Biochemist: The target is head completion nuclease, possibly just one domain of it: MQKFNPAKITNTKQAQGVYAITNIKKYNSSNPPIYRSSWEKDVMIALDLNPAVLEWAVEPFSIPYTCPVDGKVKNYWPDFLVKYIDISTGKEKIQLLEIKPEKQCHLQLAKTKKAKIIVLVNQAKWAAAYAFCQKNGIEFKVINETTLFRKK

The starting minibinder is: HDTPAERRRKRQYEFIFLLKLMITLGEVTPEQQAIIDAGLARIRRGEIITLAELKRLFDELYEAGKRARDQ

Co-folded model of the target and the binder:
């Protein structure tokens, strides 16, 4: 008799699960809304409940980038695509979101060689994402502690 | 009153609160800032912001943004 082990499936080191969507008509993806961190779950809650958000999707598409470690072209899957009303203008906008801790965004915050490599890979991914988004009328945004606590 | 661990936990709740509210906001108007600051003050007092209250806050921020645009 085999015993189901939910801890083995759920990745006990991080929050993981399927987000229970309240406003299903806003969710525009064939991908299940799987969150792999508590931050991703919190973003899904906000996208689901915020009246300015018209549509959202998880991991909407891949963007090719050249990995700085091995020179190979690889695929980057951003966290979210969001269609929303920019309240200041009343116009619809589309943004592509990546959620990443500050320490993985800036080289000066990386203390080890491994951490520096993570930042360099992220920067390559995001440079490619920025270029893609500019061509397609999409705003690319990386959200971290600095973007949220910054004032003025 | 707060221990170091309690202060760290309140900071995490503040961060998550801001993460949820600011995803679609550009520059924040004075009225929107007041709404955000009031929510942060509640968290600093140890209150939990419920999902119902979060939805209400989204509606308030939306209406405040419309007021600023219409002026």
């Amino acid at each position: 008799m085999q015993k189901f082990n939910p801890a083995k499936i759920t990745n006990t080191k991080q929050a993981q699960g399927v987000y229970a969507i309240t406003n299903i008509k806003k969710y525009n993806s064939s991908n299940p809304p799987i969150y792999r961190s508590s931050w991703e779950k919190d973003v899904m809650i906000a996208l689901d409940l915020n009246p300015a958000v018209l549509e959202w999707a998880v991991e909407p598409f891949s963007i090719p980038y050249t990995c700085p470690v091995d020179g190979k072209v690889k695929n980057y899957w951003p966290d979210f695509l969001v269609k929303y009303i920019d309240i200041s203008t009343g116009k619809e906008k589309i943004q592509l979101l990546e959620i990443k801790p500050e320490k993985q965004c800036h080289l000066q915050l990386a203390k080890t060689k491994k951490a520096k490599i993570i930042v360099l890979v992220n920067q390559a991914k995001w440079a490619a994402a920025y270029a893609f988004c500019q061509k397609n009328g999409i705003e690319f945004k990386v959200i971290n502690e600095t973007t949220l606590f910054r004032k003025k | 009153h707060d221990t170091p661990a309690e202060r760290r936990r309140k900071r995490q709740y503040e961060f998550i609160f801001l993460l949820k509210l600011m995803i679609t906001l550009g520059e924040v108007t004075p009225e929107q800032q007041a709404i955000i600051d009031a929510g942060l003050a509640r968290i600093r007092r140890g209150e939990i912001i419920t999902l119902a209250e979060l939805k209400r806050l989204f509606d308030e921020l939306y209406e405040a943004g419309k007021r600023a645009r219409d002026q």

Structural biologist: Every structure and binding outcome here is computed rather than measured.

Biochemist: In the binder's first helix, Met22 just grazes the target's Leu148. Does M22E hold on more tightly?

Structural biologist: Seemingly not; its predicted grip loosens. Glu22 forms a salt bridge with target Lys141 and rests against Leu148, but binder Thr24 and Phe58 lose target Tyr84 and Pro51, respectively. Those losses may outweigh the gains.

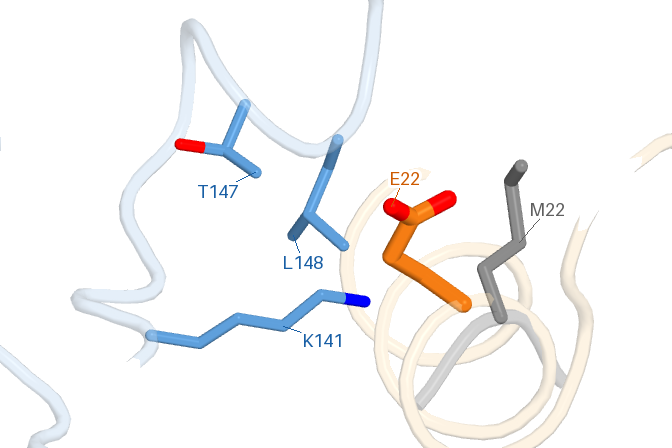
M22E near target Lys141 and Leu148, with the old side chain gray, the new one orange and target residues blue. These views use one predicted model apiece and draw its polar contacts as dashes; some don't hold up in repeat predictions, and the text doesn't count them.

Biochemist: Phe15, in the same helix, lies against target Trp39, Glu145, Leu148 and Phe149. How does F15K rank against the parent?

Structural biologist: Above it in predicted binding, so it becomes the parent. Lys15 keeps only Phe149, but binder Leu19 gains target Ile143, and binder Leu51 gains target Ile45. Perhaps the flexible lysine lets the helices settle better.

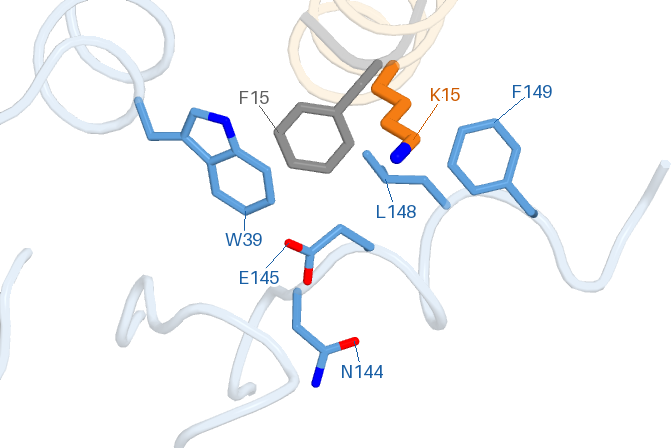
F15K beside target Trp39, Glu145, Leu148 and Phe149.

Biochemist: Binder Ile23 touches target Val43 and makes a backbone hydrogen bond with Gln95, while Lys55, in the third helix, meets target Leu49. Is binding preserved, improved or reduced by I23Q+K55F?

Structural biologist: Greatly reduced, by prediction, with no reliable pose. Polar glutamine may suit a greasy site poorly, but either swap could be responsible.

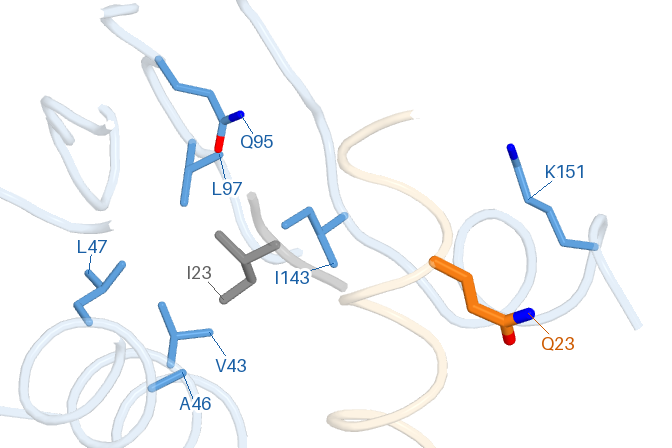
I23Q laid onto the parent's pose, near target Val43, Leu47 and Gln95.

Biochemist: Asp59, in the binder's third helix, only brushes target Pro51. Does D59T tighten the hold?

Structural biologist: Apparently not; the modelled hold weakens. Thr59 is just as peripheral, and binder Lys55 loses target Leu49. The contacts don't say why.

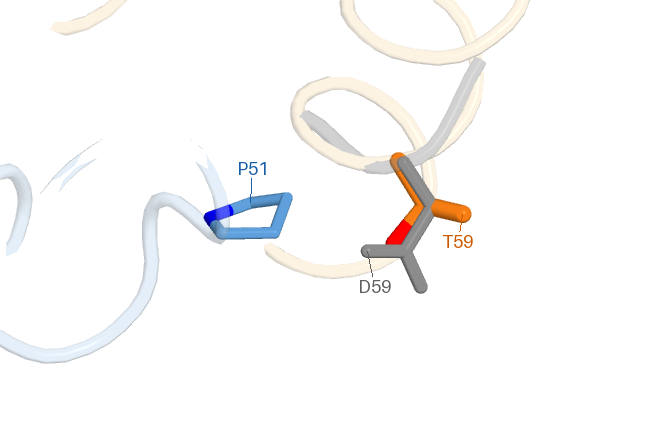
D59T beside target Pro51.

Biochemist: Binder Leu19 nestles among target Trp39, Val43, Ile143 and Leu148, while Leu61 has no lasting target contact. Where does L19I+L61A rank?

Structural biologist: Far below the parent in the predictions, without a dependable pose. Isoleucine's earlier branching could spoil the fit, or alanine could weaken the binder's own packing.

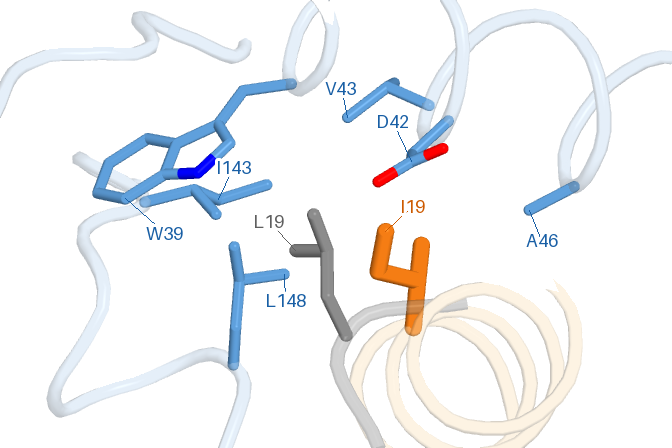
L19I among target Trp39, Val43, Ile143 and Leu148.

Biochemist: Back at Ile23, with its contacts to target Val43 and Gln95, what does I23Y do to binding?

Structural biologist: It is predicted to fall sharply. The binder adopts a different pose, with Tyr23 merely skimming target Lys141. The ring probably cannot fit where isoleucine does.

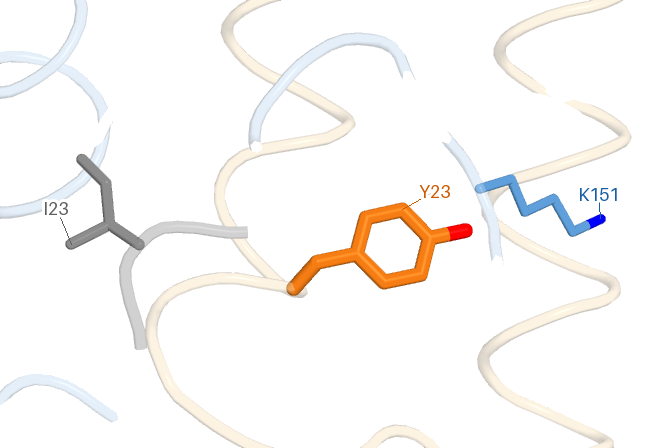
I23Y near target Lys151, with the old binder laid onto the new pose.

Biochemist: In this parent, neither Met22 nor the third helix's Ala68 steadily touches the target. Does M22E+A68V grip harder?

Structural biologist: Seemingly yes, in the prediction, and both swaps carry forward. The pose shifts. Glu22 makes a salt bridge and a backbone hydrogen bond with target Lys141, and lies against Ile143, Thr147 and Leu148. Binder Lys15 leaves Phe149 for a salt bridge with target Asp42, to which binder Gln12 also hydrogen-bonds. Val68 makes no steady contact.

Complementary charges plausibly help, but M22E alone fares worse in the starting design, so the difference could come from Lys15, Val68 or both.

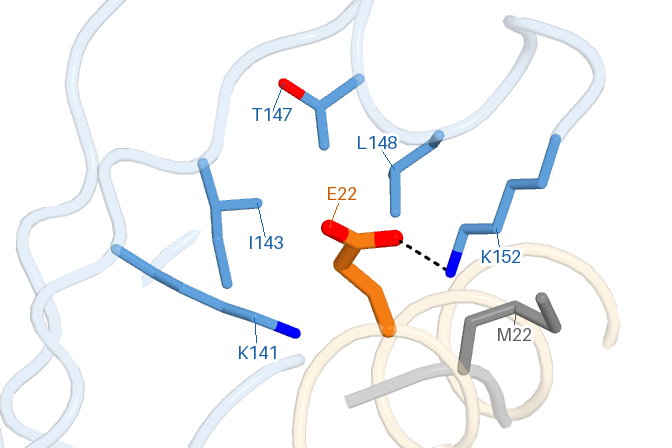
M22E beside target Lys141, Ile143, Thr147 and Leu148.

Biochemist: Binder Ile23 now sits against target Leu47 and Leu97, keeping its backbone bond with Gln95. How does I23T compare?

Structural biologist: Its predicted binding ranks far below the parent's, and no convincing pose emerges. Threonine branches like isoleucine but is smaller and polar, so it probably fills this hydrophobic spot poorly.

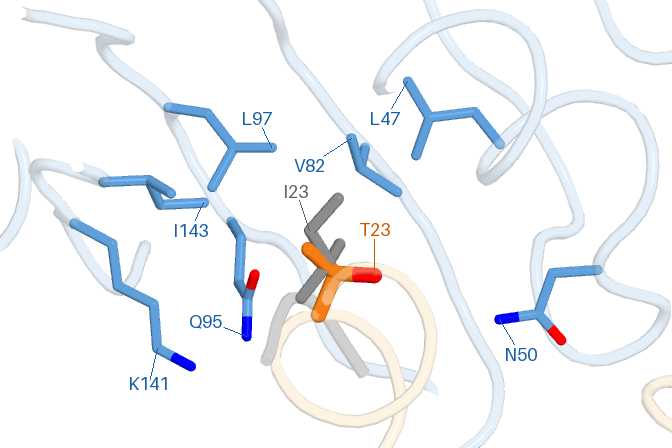
I23T laid onto the parent's pose, near target Leu47, Gln95 and Leu97.

Biochemist: Binder Gln12 hydrogen-bonds to target Asp42, and Tyr62, in the third helix, covers target Pro51, Ala52 and Ile87. Does binding survive Q12G+Y62F?

Structural biologist: It drops steeply in the prediction, leaving the pose uncertain. Glycine removes the bonding side chain and can loosen a helix, while phenylalanine lacks tyrosine's hydroxyl. Their effects can't be separated.

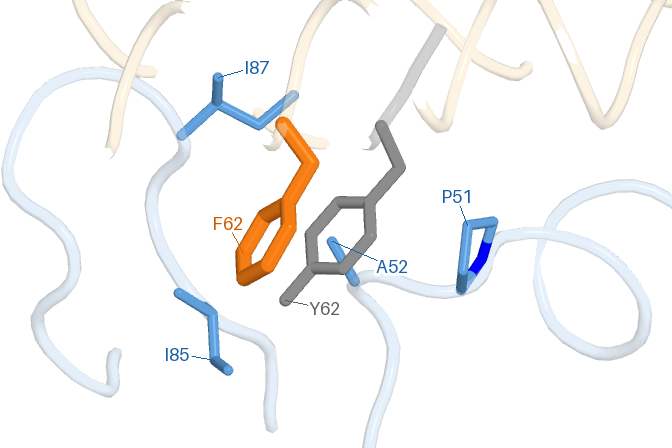
Y62F beside target Pro51, Ala52 and Ile87.

Biochemist: Binder Phe58 leans on target Leu49 and Asn50, and Ile23 on Leu47 and Leu97. Does I23Y+F58W hold more firmly?

Structural biologist: Seemingly not; the computed grip is far looser, with no trustworthy pose. Tyr23 alone is costly in an earlier parent, so this says little about tryptophan.

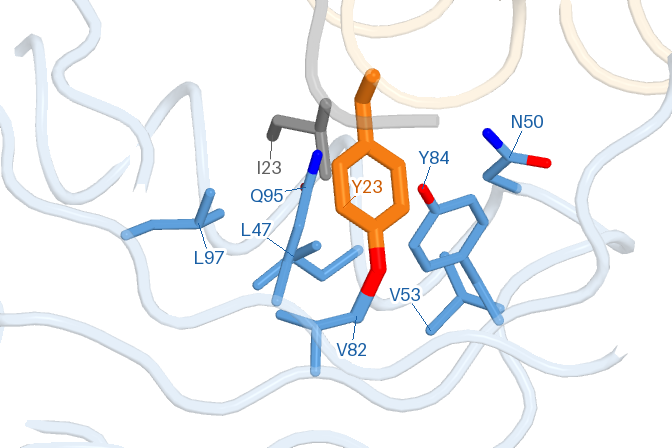
I23Y near target Leu47, Gln95 and Leu97.

Biochemist: Binder Leu21 has no regular target contact, while Glu22 pairs with target Lys141 and touches Ile143, Thr147 and Leu148. Where does L21V+E22Y stand?

Structural biologist: Below the parent, as modelled. Val21 grazes target Ile87. Tyr22 keeps the backbone bond and touches Thr147, Leu148 and Arg150, but the salt bridge goes, as does binder Thr24's hydrogen bond to target Asn50. Losing the charge may matter, though valine could contribute.

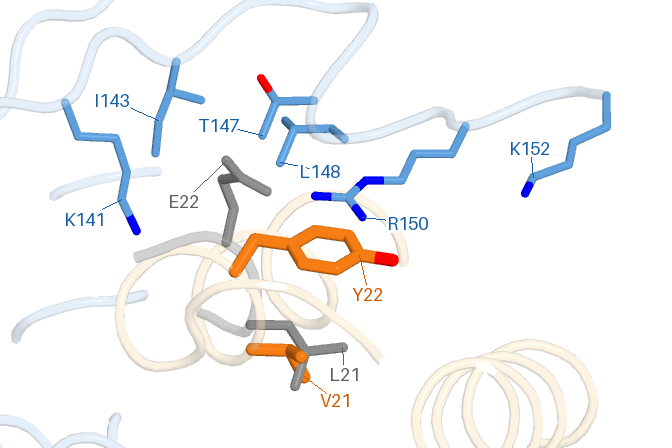
L21V+E22Y near target Lys141, Thr147, Leu148 and Arg150.

Biochemist: Again, binder Gln12 bonds to target Asp42, and Tyr62 covers Pro51, Ala52 and Ile87. Is binding preserved, improved or reduced with Q12A+Y62W?

Structural biologist: Much reduced, the prediction says. Trp62 keeps those contacts and adds target Ile85, but the pose shifts. Binder Ala12, Lys15 and Ile16 all lose Asp42, which pairs with binder Lys20 instead. That rearrangement may be the cost, and either swap could cause it.

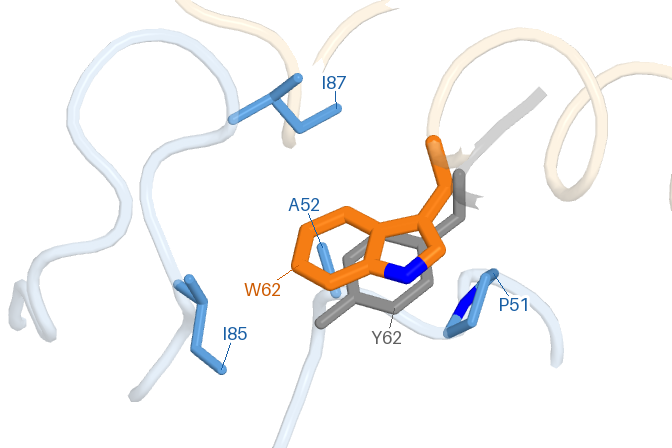
Y62W beside target Pro51, Ala52, Ile85 and Ile87.

Biochemist: Binder Thr24 hydrogen-bonds to target Asn50 and rests on Tyr84. Does T24M strengthen the grip?

Structural biologist: Evidently not in the prediction; binding is far weaker and the pose unresolved. Methionine lacks the hydroxyl and may be too long for the site.

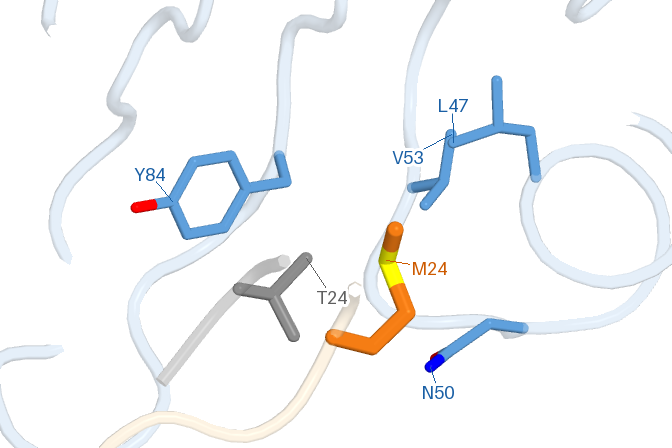
T24M near target Asn50 and Tyr84.

Biochemist: Binder Ile16 lies along target Asp42, Ile45 and Ala46. How should I16F be ranked?

Structural biologist: Far below the parent for predicted binding. Phe16 retains only Asp42, binder Lys15 loses its packing there, and Glu22 slips off target Ile143. The ring seems too bulky to sit against this helix.

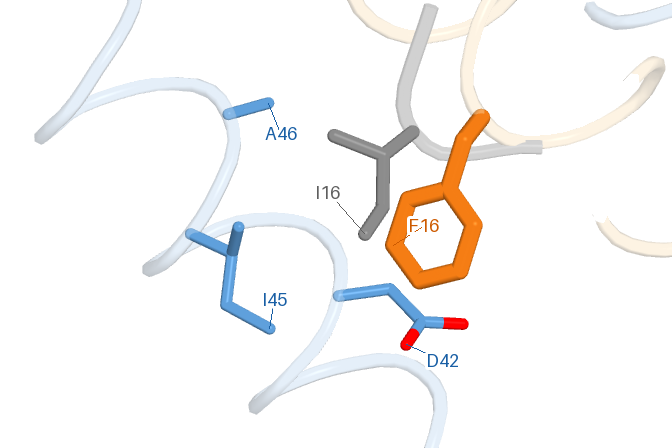
I16F beside target Asp42, Ile45 and Ala46.

Biochemist: Gln32, in the binder's second helix, lightly touches target Ile87 and Ser88. What happens to binding with Q32F?

Structural biologist: It is predicted to improve, making this the parent. Phe32 only skims Ile87, while binder Leu19 regains target Ile143. The benefit may be indirect; the local contacts don't explain it.

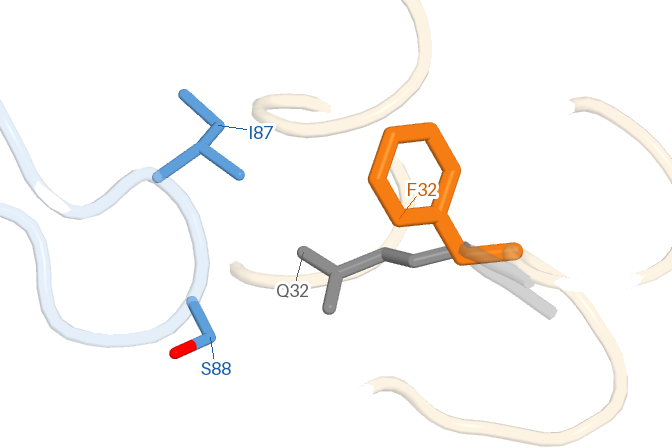
Q32F near target Ile87 and Ser88.

Biochemist: Binder Phe58 still leans on target Leu49 and Asn50. Does F58L hold on more tightly?

Structural biologist: Seemingly not; the expected grip slackens. Leu58 keeps only Leu49, which binder Leu54 loses. Binder Lys20 gains a hydrogen bond to target Asn50 and Thr24 reaches Ala52, but these apparently don't replace the ring's broader coverage.

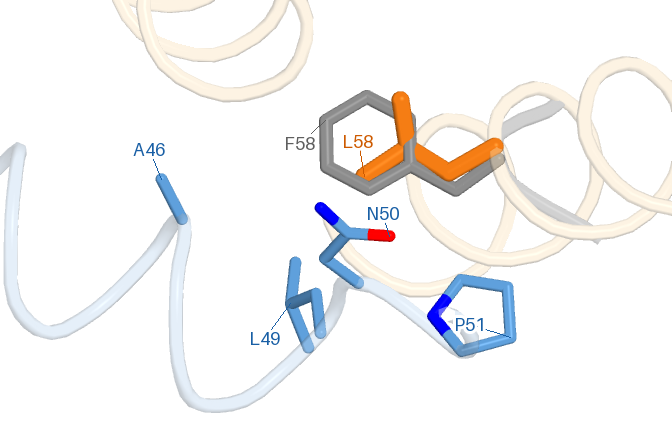
F58L near target Leu49 and Asn50.

Biochemist: Which design is best overall?

Structural biologist: The one carrying F15K+M22E+Q32F+A68V, predicted to bind far better than the start, with a confidently modelled interface: HDTPAERRRKRQYEKIFLLKLEITLGEVTPEFQAIIDAGLARIRRGEIITLAELKRLFDELYEAGKRVRDQ

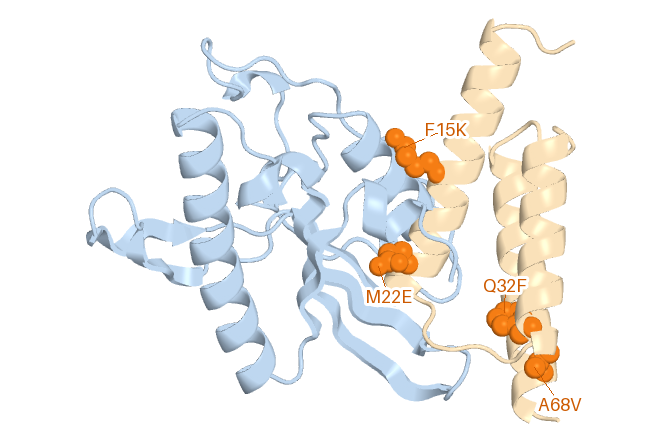
The final complex, with the target pale blue, the binder pale orange and side chains that differ from the start as orange spheres.

Biochemist: So what does this target want from a binder?

Structural biologist: The predictions favor a first helix with aliphatic side chains at its center: Ile16 against target Ile45 and Ala46, Leu18 against Leu148 and Phe149, Leu19 against Val43, Ile143 and Leu148, and Ile23 against Leu47, Leu97 and Ile143. Polar partners surround them: Gln12 and Lys15 for target Asp42, a small hydrogen-bonding Thr24 for Asn50, and Glu22 for Lys141, though that glutamate's value depends on its context.

In the third helix, they favor aromatic Phe58 and Tyr62 over the target's stretch from Leu49 to Ala52, with Tyr62 and Arg69 also engaging Ile87. They disfavor rings at binder positions 16 and 23, a small polar residue at 23, methionine at 24, leucine at 58 and threonine at 59. Extra contacts at one position are no sure gain when the rest of the interface moves.